# Tuning a minibinder against a dehydrogenase

The target was a dehydrogenase, or possibly one domain of it: MAFFSRLRAQRAATRELGEGVWRRAHDRFERSLDRVFQVVEGISDDQVYNQLVKEANEMADLLPTVRQLCCTAHQLTPSNDEHIPQSTAGVHRSLTKSANDLATTAQVIAMMRMQAEAGENIDIESVRHRAQLVKEDVGRAAQLLTENE

The starting minibinder was: MSEPAKDYLKAMDKYIKLRDSVGKFSDVEEFLEKNDKLKDEAEEAGDKALAAAGGNKEAIKELKSLLIEKGFDPDF

Predicted complex (target, then binder):
């Protein structure tokens, strides 16, 4: 299993994030994404699993963008404590909102797992909607960061 | 501690308790409606608490520590 090797590689790459709010924003998104995959991996129904893993992979595809946004934000407004720089506070809020929506997605998937185990039909539209919110919040963070240049 | 900070901590308690109780919901839309409402209320209360702190670093640090004790990562 490559989980620890991947975690060590991510830690080495995140040295560019500093030790403040930008590192914590990146790590919060990554932790929420890990929770999504953890819940999806617990699904035993192959059809439900295949539908949800596709949505999880789409959200995972955002992680490189989130990392780059946090690195760029740290370059523009460095942070090594808990103070959120005022000029980039909107960027930080949008990234935090995206991580929260991702964490909510994991909870919805957990509910859908219980529904599938009870023999109920699964409608993944709630997951798709939450994934779209995550994408929109990351996109807004990117837009706001570009305007700070 | 200010009254807005106390209100914020109470709103966060409600939000965290909802999220910890997700397994008790059988209706996804019911959970999401309550989650979005409590999240919005907690965010509004947090904005007021930070405004009341007025940039006082010690007041903000104390508030962050109390949120961390509740298992929440502050976004300020």
């Amino acid at each position: 299993m490559a989980f620890f090797s991947r975690l060590r590689a991510q830690r080495a790459a995140t040295r560019e994030l500093g030790e403040g709010v930008w590192r914590r924003a990146h790590d919060r998104f990554e932790r929420s994404l890990d929770r999504v995959f953890q819940v999806v991996e617990g699904i035993s129904d192959d059809q439900v699993y295949n539908q949800l893993v596709k949505e999880a992979n789409e959200m995972a595809d955002l992680l490189p963008t989130v990392r780059q946004l946090c690195c760029t934000a740290h370059q523009l407004t460095p942070s090594n404590d808990e103070h959120i720089p005022q000029s980039t506070a909107g960027v930080h809020r949008s990234l935090t909102k995206s991580a929260n929506d991702l964490a909510t997605t994991a909870q919805v998937i957990a509910m859908m797992r219980m529904q599938a185990e009870a023999g109920e039909n699964i409608d993944i539209e709630s997951v798709r909607h939450r994934a779209q919110l995550v994408k929109e919040d990351v996109g807004r963070a990117a837009q706001l960061l570009t305007e700070n240049e | 501690m200010s009254e807005p900070a106390k209100d914020y901590l109470k709103a966060m308690d409600k939000y965290i308790k909802l999220r910890d109780s997700v397994g008790k919901f059988s209706d996804v839309e019911e959970f999401l409606e309550k989650n979005d409402k409590l999240k919005d209320e907690a965010e509004e209360a947090g904005d007021k608490a930070l405004a009341a702190a007025g940039g006082n670093k010690e007041a903000i640090k104390e508030l962050k520590s109390l949120l961390i004790e509740k298992g929440f990562d502050p976004d300020f």

Every structure and binding effect described here was predicted by computation, not measured.

## Trial 1: R19F and E43M

R19, in the binder's first helix, hydrogen-bonded to target T104 and Q107, while E43, in its second helix, had no consistent partner. The double substitution was disfavored by the calculation. The variant could not be placed reliably on the target, leaving it unclear why these two hydrophobic replacements did not suit the starting sequence.

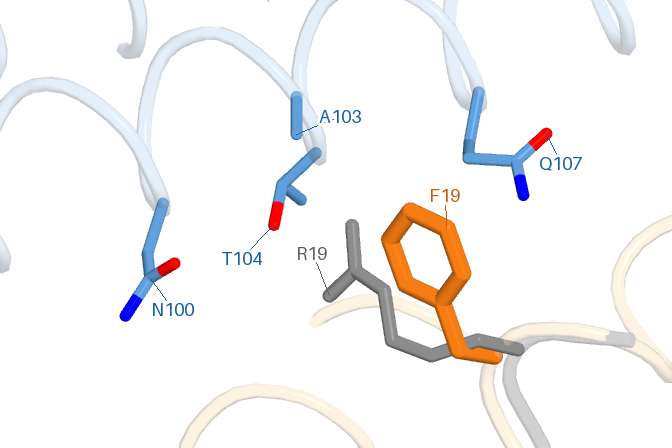
R19F beside target N100, A103, T104 and Q107, with the old side chain gray, the new one orange and target residues blue. Only one of the repeated predictions is pictured each time, with dashes for its possible hydrogen bonds; the text counts only contacts that most of the models share.

## Trial 2: K24E

This substitution reversed a charge in binder helix 1, where K24 made no lasting contact with the target. It was predicted to be neutral, and the starting design remained the current lead. The glutamate found no partner either, which probably explains why its charge mattered little.

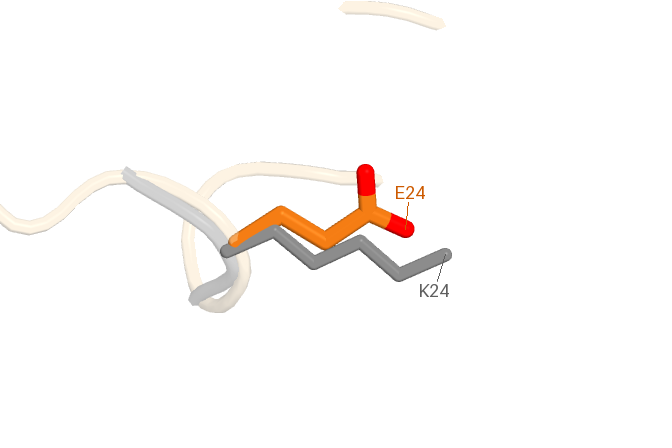
K24E on the binder, with no target residue near enough to show.

## Trial 3: R19I and D36K

Binder R19 hydrogen-bonded to target T104 and Q107, and D36 in helix 2 formed a salt bridge with target R130. Replacing both gave a far poorer predicted binder, with no dependable binding geometry. A lysine facing R130 would plausibly turn attraction into repulsion, although the isoleucine may also have contributed.

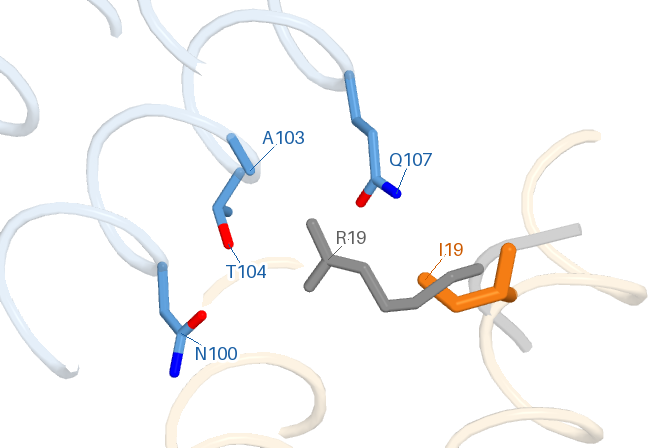
R19I near target N100, A103, T104 and Q107.

## Trial 4: Y15T and D27Y

Y15 in binder helix 1 hydrogen-bonded to target N100, while D27, in the following loop, only grazed target M111. The pair was predicted to be damaging. No trustworthy complex emerged. Threonine may have been too short to reach N100, but its effect could not be separated from that of the bulkier loop residue.

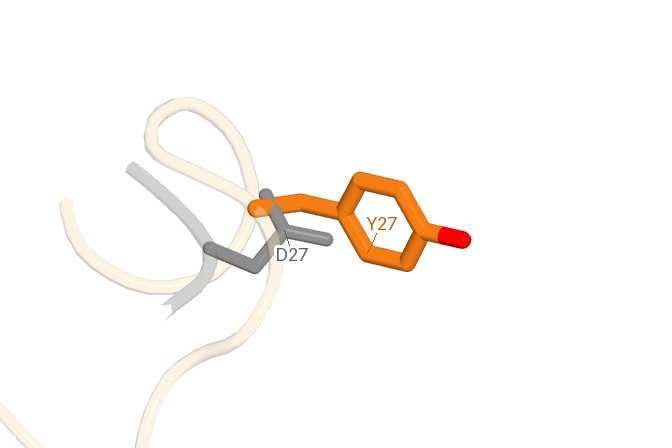
D27Y in the binder loop, with no target residue in drawing range.

## Trial 5: L18V

L18 sat in binder helix 1 without steadily touching the target. The calculation disfavored valine here and gave no reliable placement. Interface contacts did not explain this. Valine is smaller than leucine and less comfortable in a helix, so it may have unsettled the binder's own fold.

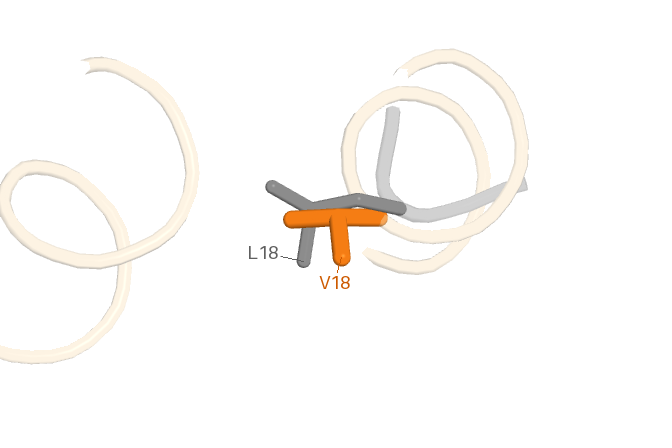
L18V on the binder, with no target residue close enough to appear.

## Trial 6: E29Q and K39Q

Two charged residues in binder helix 2 became glutamine. E29 had hydrogen-bonded to target S126, and K39 had formed a salt bridge with target D101. The result was a far better predicted binder and became the current lead.

Q29 kept the bond to S126, and Q39 hydrogen-bonded to D101. Elsewhere, binder N35 gained a hydrogen bond to target T104, and binder D73 a backbone hydrogen bond to target R28. The bonds from binder Y15 to target N100 and from binder R19 to target T104 disappeared. Neutral amides may have let the helix settle differently while preserving polar contacts, but neither substitution could be credited alone.

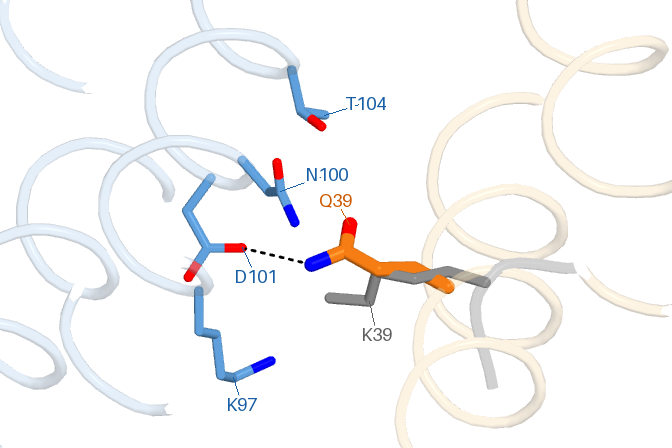
K39Q among target K97, N100, D101 and T104.

## Trial 7: K64S and F76L

K64 in binder helix 3 formed a salt bridge with target E82, though it also lay near the positive target R24. The binder's last residue, F76, rested against target I84. Together, the substitutions were predicted to be deleterious.

The binder adopted a different orientation, with S64 just brushing target M111 and E120, and L76 making a backbone hydrogen bond to target R130. The move suggested that the old residues helped hold the binder against the target loop carrying E82 and I84.

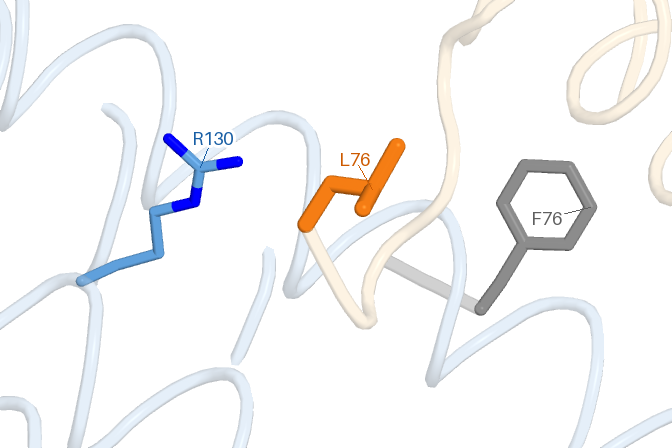
F76L near target R130, with the old binder overlaid on the new pose.

## Trial 8: R19F

In the current lead, binder R19 lay against target Q107 and hydrogen-bonded to it through both side chain and backbone. Phenylalanine alone was strongly disfavored by the calculation, and no convincing complex formed. The arginine's polar contact may have mattered in this particular sequence, but the contacts offered no firm explanation.

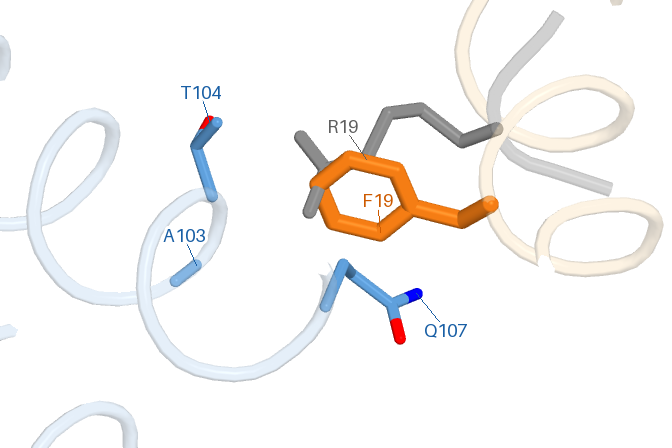
R19F alongside target A103, T104 and Q107.

## Trial 9: F25L and F31S

Binder loop residue F25 lightly touched target M111, while F31 in helix 2 pressed against target Q107 and M111. This variant was a much poorer predicted binder, without a well-defined position on the target. Small, polar serine probably could not cover the methionine as an aromatic ring did, though F25L may have shared the blame.

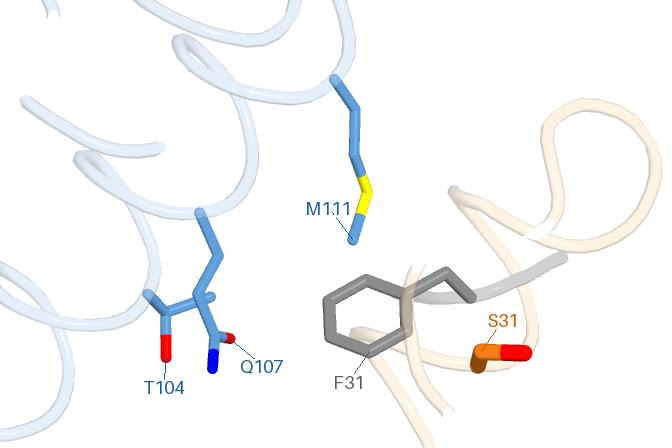
F31S facing target T104, Q107 and M111.

## Trial 10: L32S and K64V

L32 in binder helix 2 nestled against target V108 and R130, and binder K64 paired with target E82. Changing both was predicted to be damaging.

The binder shifted to another arrangement, in which S32 touched target R28 and hydrogen-bonded to N100, while V64 met target M111, M114 and Q115. Removing a hydrophobic contact and a salt bridge together probably undermined the original fit.

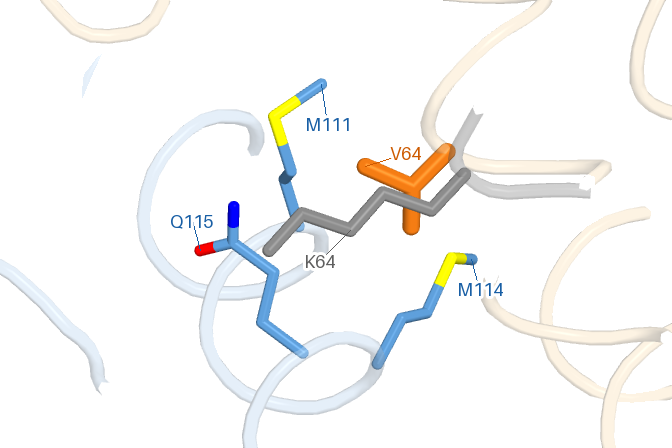
K64V by target M111, M114 and Q115, with the old binder overlaid on the new pose.

## Trial 11: F25R and Q29D

Binder F25 skimmed target M111, and binder Q29 hydrogen-bonded to target S126. The calculation heavily disfavored these two charged replacements, and the binding geometry became uncertain. Aspartate may have been too short for S126, or arginine a poor neighbor for the hydrophobic M111.

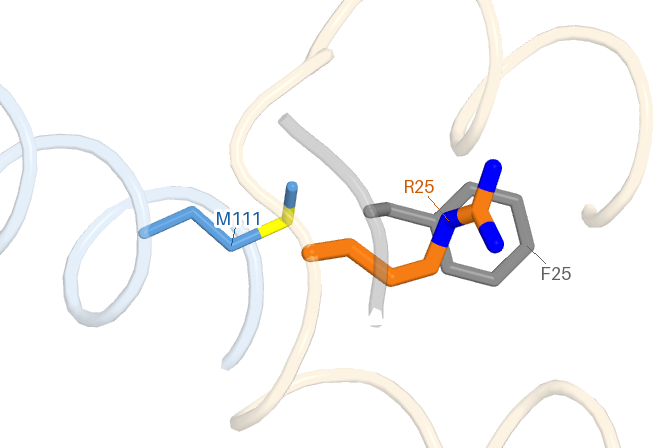
F25R next to target M111.

## Trial 12: E43M

In the current lead, E43 in binder helix 2 leaned on target R93 and formed a salt bridge with target K97. Methionine was predicted to be advantageous and was carried forward.

M43 lay against target R93, T96 and K97. Binder Q39, D73 and D75 also gained packing contacts with target N100, R28 and R24, respectively. Arginine and lysine have hydrocarbon stems beneath their charged tips, and a flexible nonpolar side chain covering those stems may have been worth more than the salt bridge.

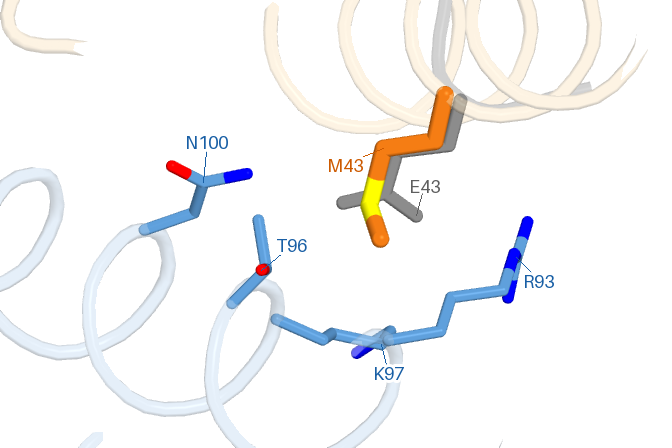
E43M amid target R93, T96, K97 and N100.

## Trial 13: R19F

With M43 in place, binder R19 still touched target Q107 and kept the backbone hydrogen bond, but no longer made its side-chain bond. Phenylalanine was favored by the calculation, and this variant became the current lead.

F19 covered target A103 and Q107 and retained the backbone bond. Binder D75 gained contact with target A25, while binder F72 lost contact with target R28. With the arginine's polar tip apparently idle, a ring may have added packing at little cost.

Context mattered. This sequence differed from the disfavored variant of trial 8 only by E43M, and from that of trial 1 only by E29Q and K39Q.

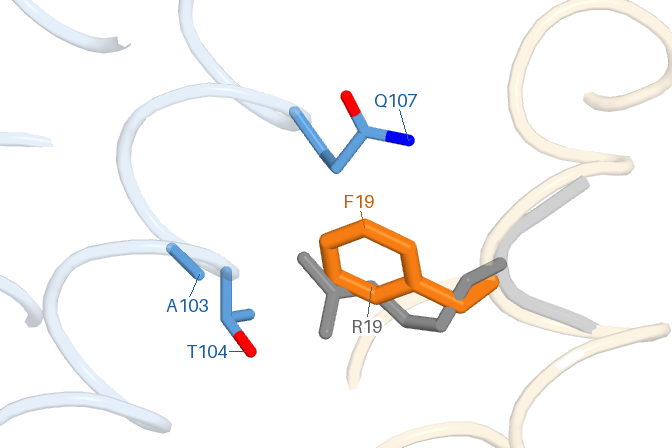
R19F with target A103, T104 and Q107.

## Trial 14: D36Y and D75I

Binder D36 formed a salt bridge with target R130. In the binder's tail, D75 paired with target R28, hydrogen-bonded to target H92 and T96, and touched target R24 and A25. Losing both aspartates was predicted to be highly deleterious. No reliable complex remained, plausibly because neither replacement could balance an arginine's charge.

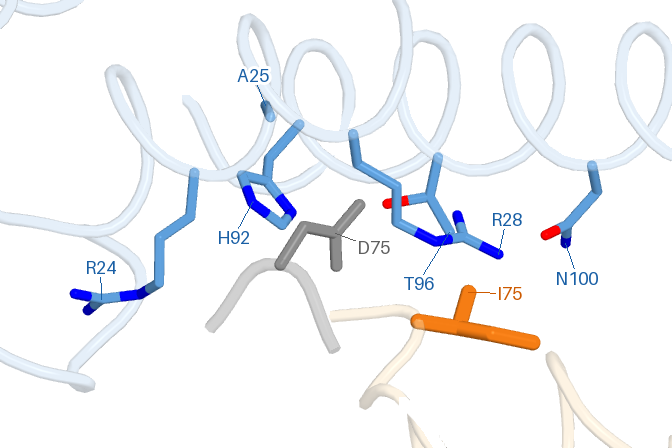
D75I overlaid on the earlier design's pose, among target R24, A25, R28, H92, T96 and N100.

## Trial 15: D27S and K34E

Binder loop residue D27 made only glancing contact with target M111, and K34 in helix 2 had no regular target partner. The variant was a far poorer predicted binder and could not be positioned with certainty. Those sparse contacts did not account for the drop, which might instead have reflected altered loop shape or charge balance.

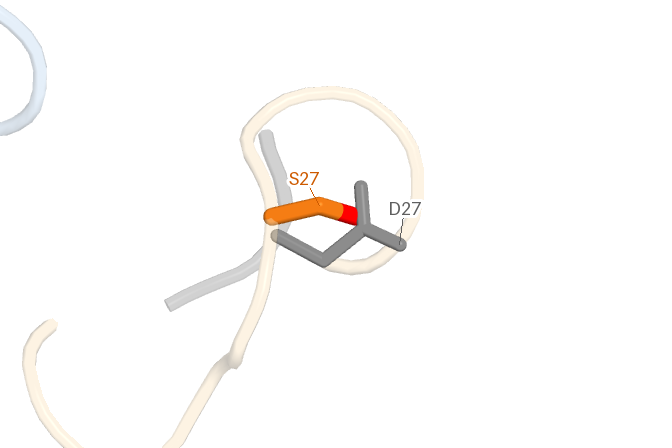
D27S on the binder, with no target residue near enough to draw.

## Trial 16: D73G

D73, in the binder's tail, formed a salt bridge with target R31 and met target R28 through packing and a backbone hydrogen bond. Glycine was predicted to be severely damaging, leaving no clear bound arrangement. It removed the negative charge and probably loosened a tail that had fitted against these arginines.

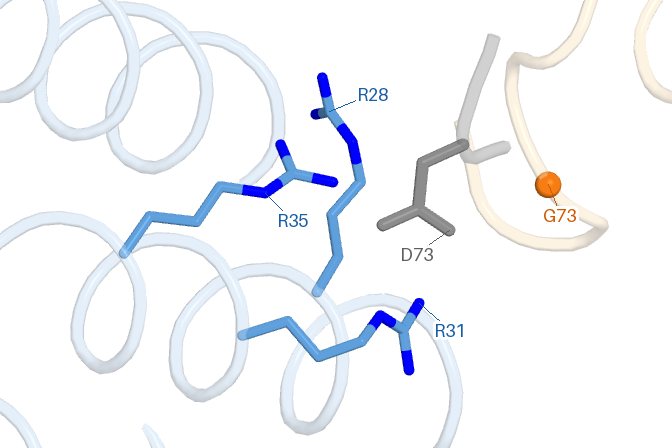
D73G overlaid on the earlier design's pose, near target R28, R31 and R35.

## Trial 17: N35Y

N35 in binder helix 2 hydrogen-bonded to target T104. The calculation strongly disfavored tyrosine and produced no dependable placement. The large ring probably could not fit where the compact amide had made its bond.

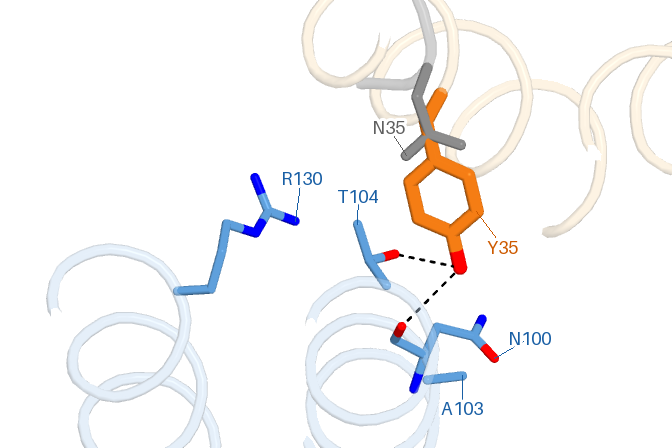
N35Y beside target N100, A103, T104 and R130.

## Trial 18: F19I

Binder F19 rested on target A103 and Q107, with a backbone hydrogen bond to the latter. Isoleucine made a much poorer predicted binder.

I19 still touched Q107 but lost both the A103 contact and the backbone bond. Binder Q39 gained a hydrogen bond to target T104, while binder D73 stopped packing against target R28. Hydrophobicity alone seemed insufficient, as the shorter, branched side chain apparently lacked the ring's reach.

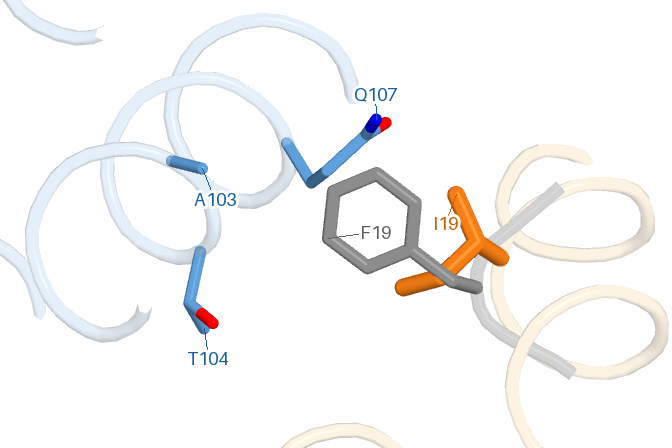
F19I opposite target A103, T104 and Q107.

## The final design

The best design came from trial 13. It carried R19F, E29Q, K39Q and E43M and was a far better predicted binder than the start.

Its sequence was: MSEPAKDYLKAMDKYIKLFDSVGKFSDVQEFLEKNDKLQDEAMEAGDKALAAAGGNKEAIKELKSLLIEKGFDPDF

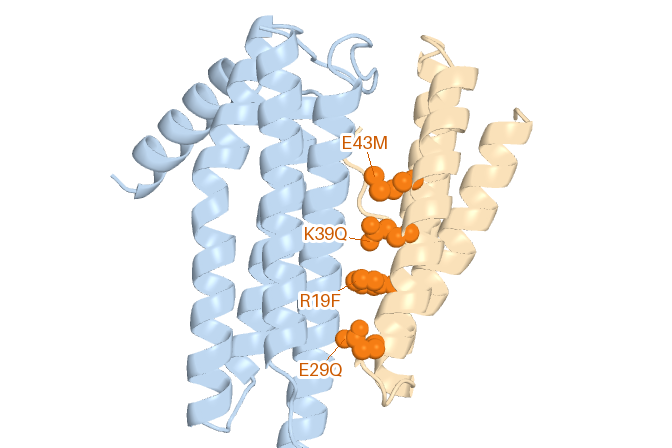
The final complex, with the target pale blue, the binder pale orange and side chains that differ from the start as orange spheres.

## What this target wants from a binder

The predictions favored a second helix that mixed nonpolar and polar contacts. Binder V28, F31 and L32 covered the hydrophobic patch around target V108 and M111, while binder M43 lay across target R93, T96 and K97. Neutral amides suited binder positions 29, 35 and 39, although the two glutamines were only introduced together. In helix 1, phenylalanine at position 19 was favored against target A103 and Q107, but only with those glutamines and M43 present.

The preferred models also matched charges. Binder D36, D47, D73 and D75 paired with target R130, R93, R31 and R28, respectively, and binder K57 and K64 paired with target D81 and E82.

The calculations argued against removing the acid at binder position 73, adding a bulky ring at 35 or using isoleucine at 19. Paired substitutions that removed binder F31, L32, D36, K64 or D75 were also disfavored. Even positions with little target contact, such as binder L18, could be costly to change, and a substitution rejected in one sequence could be favored in another.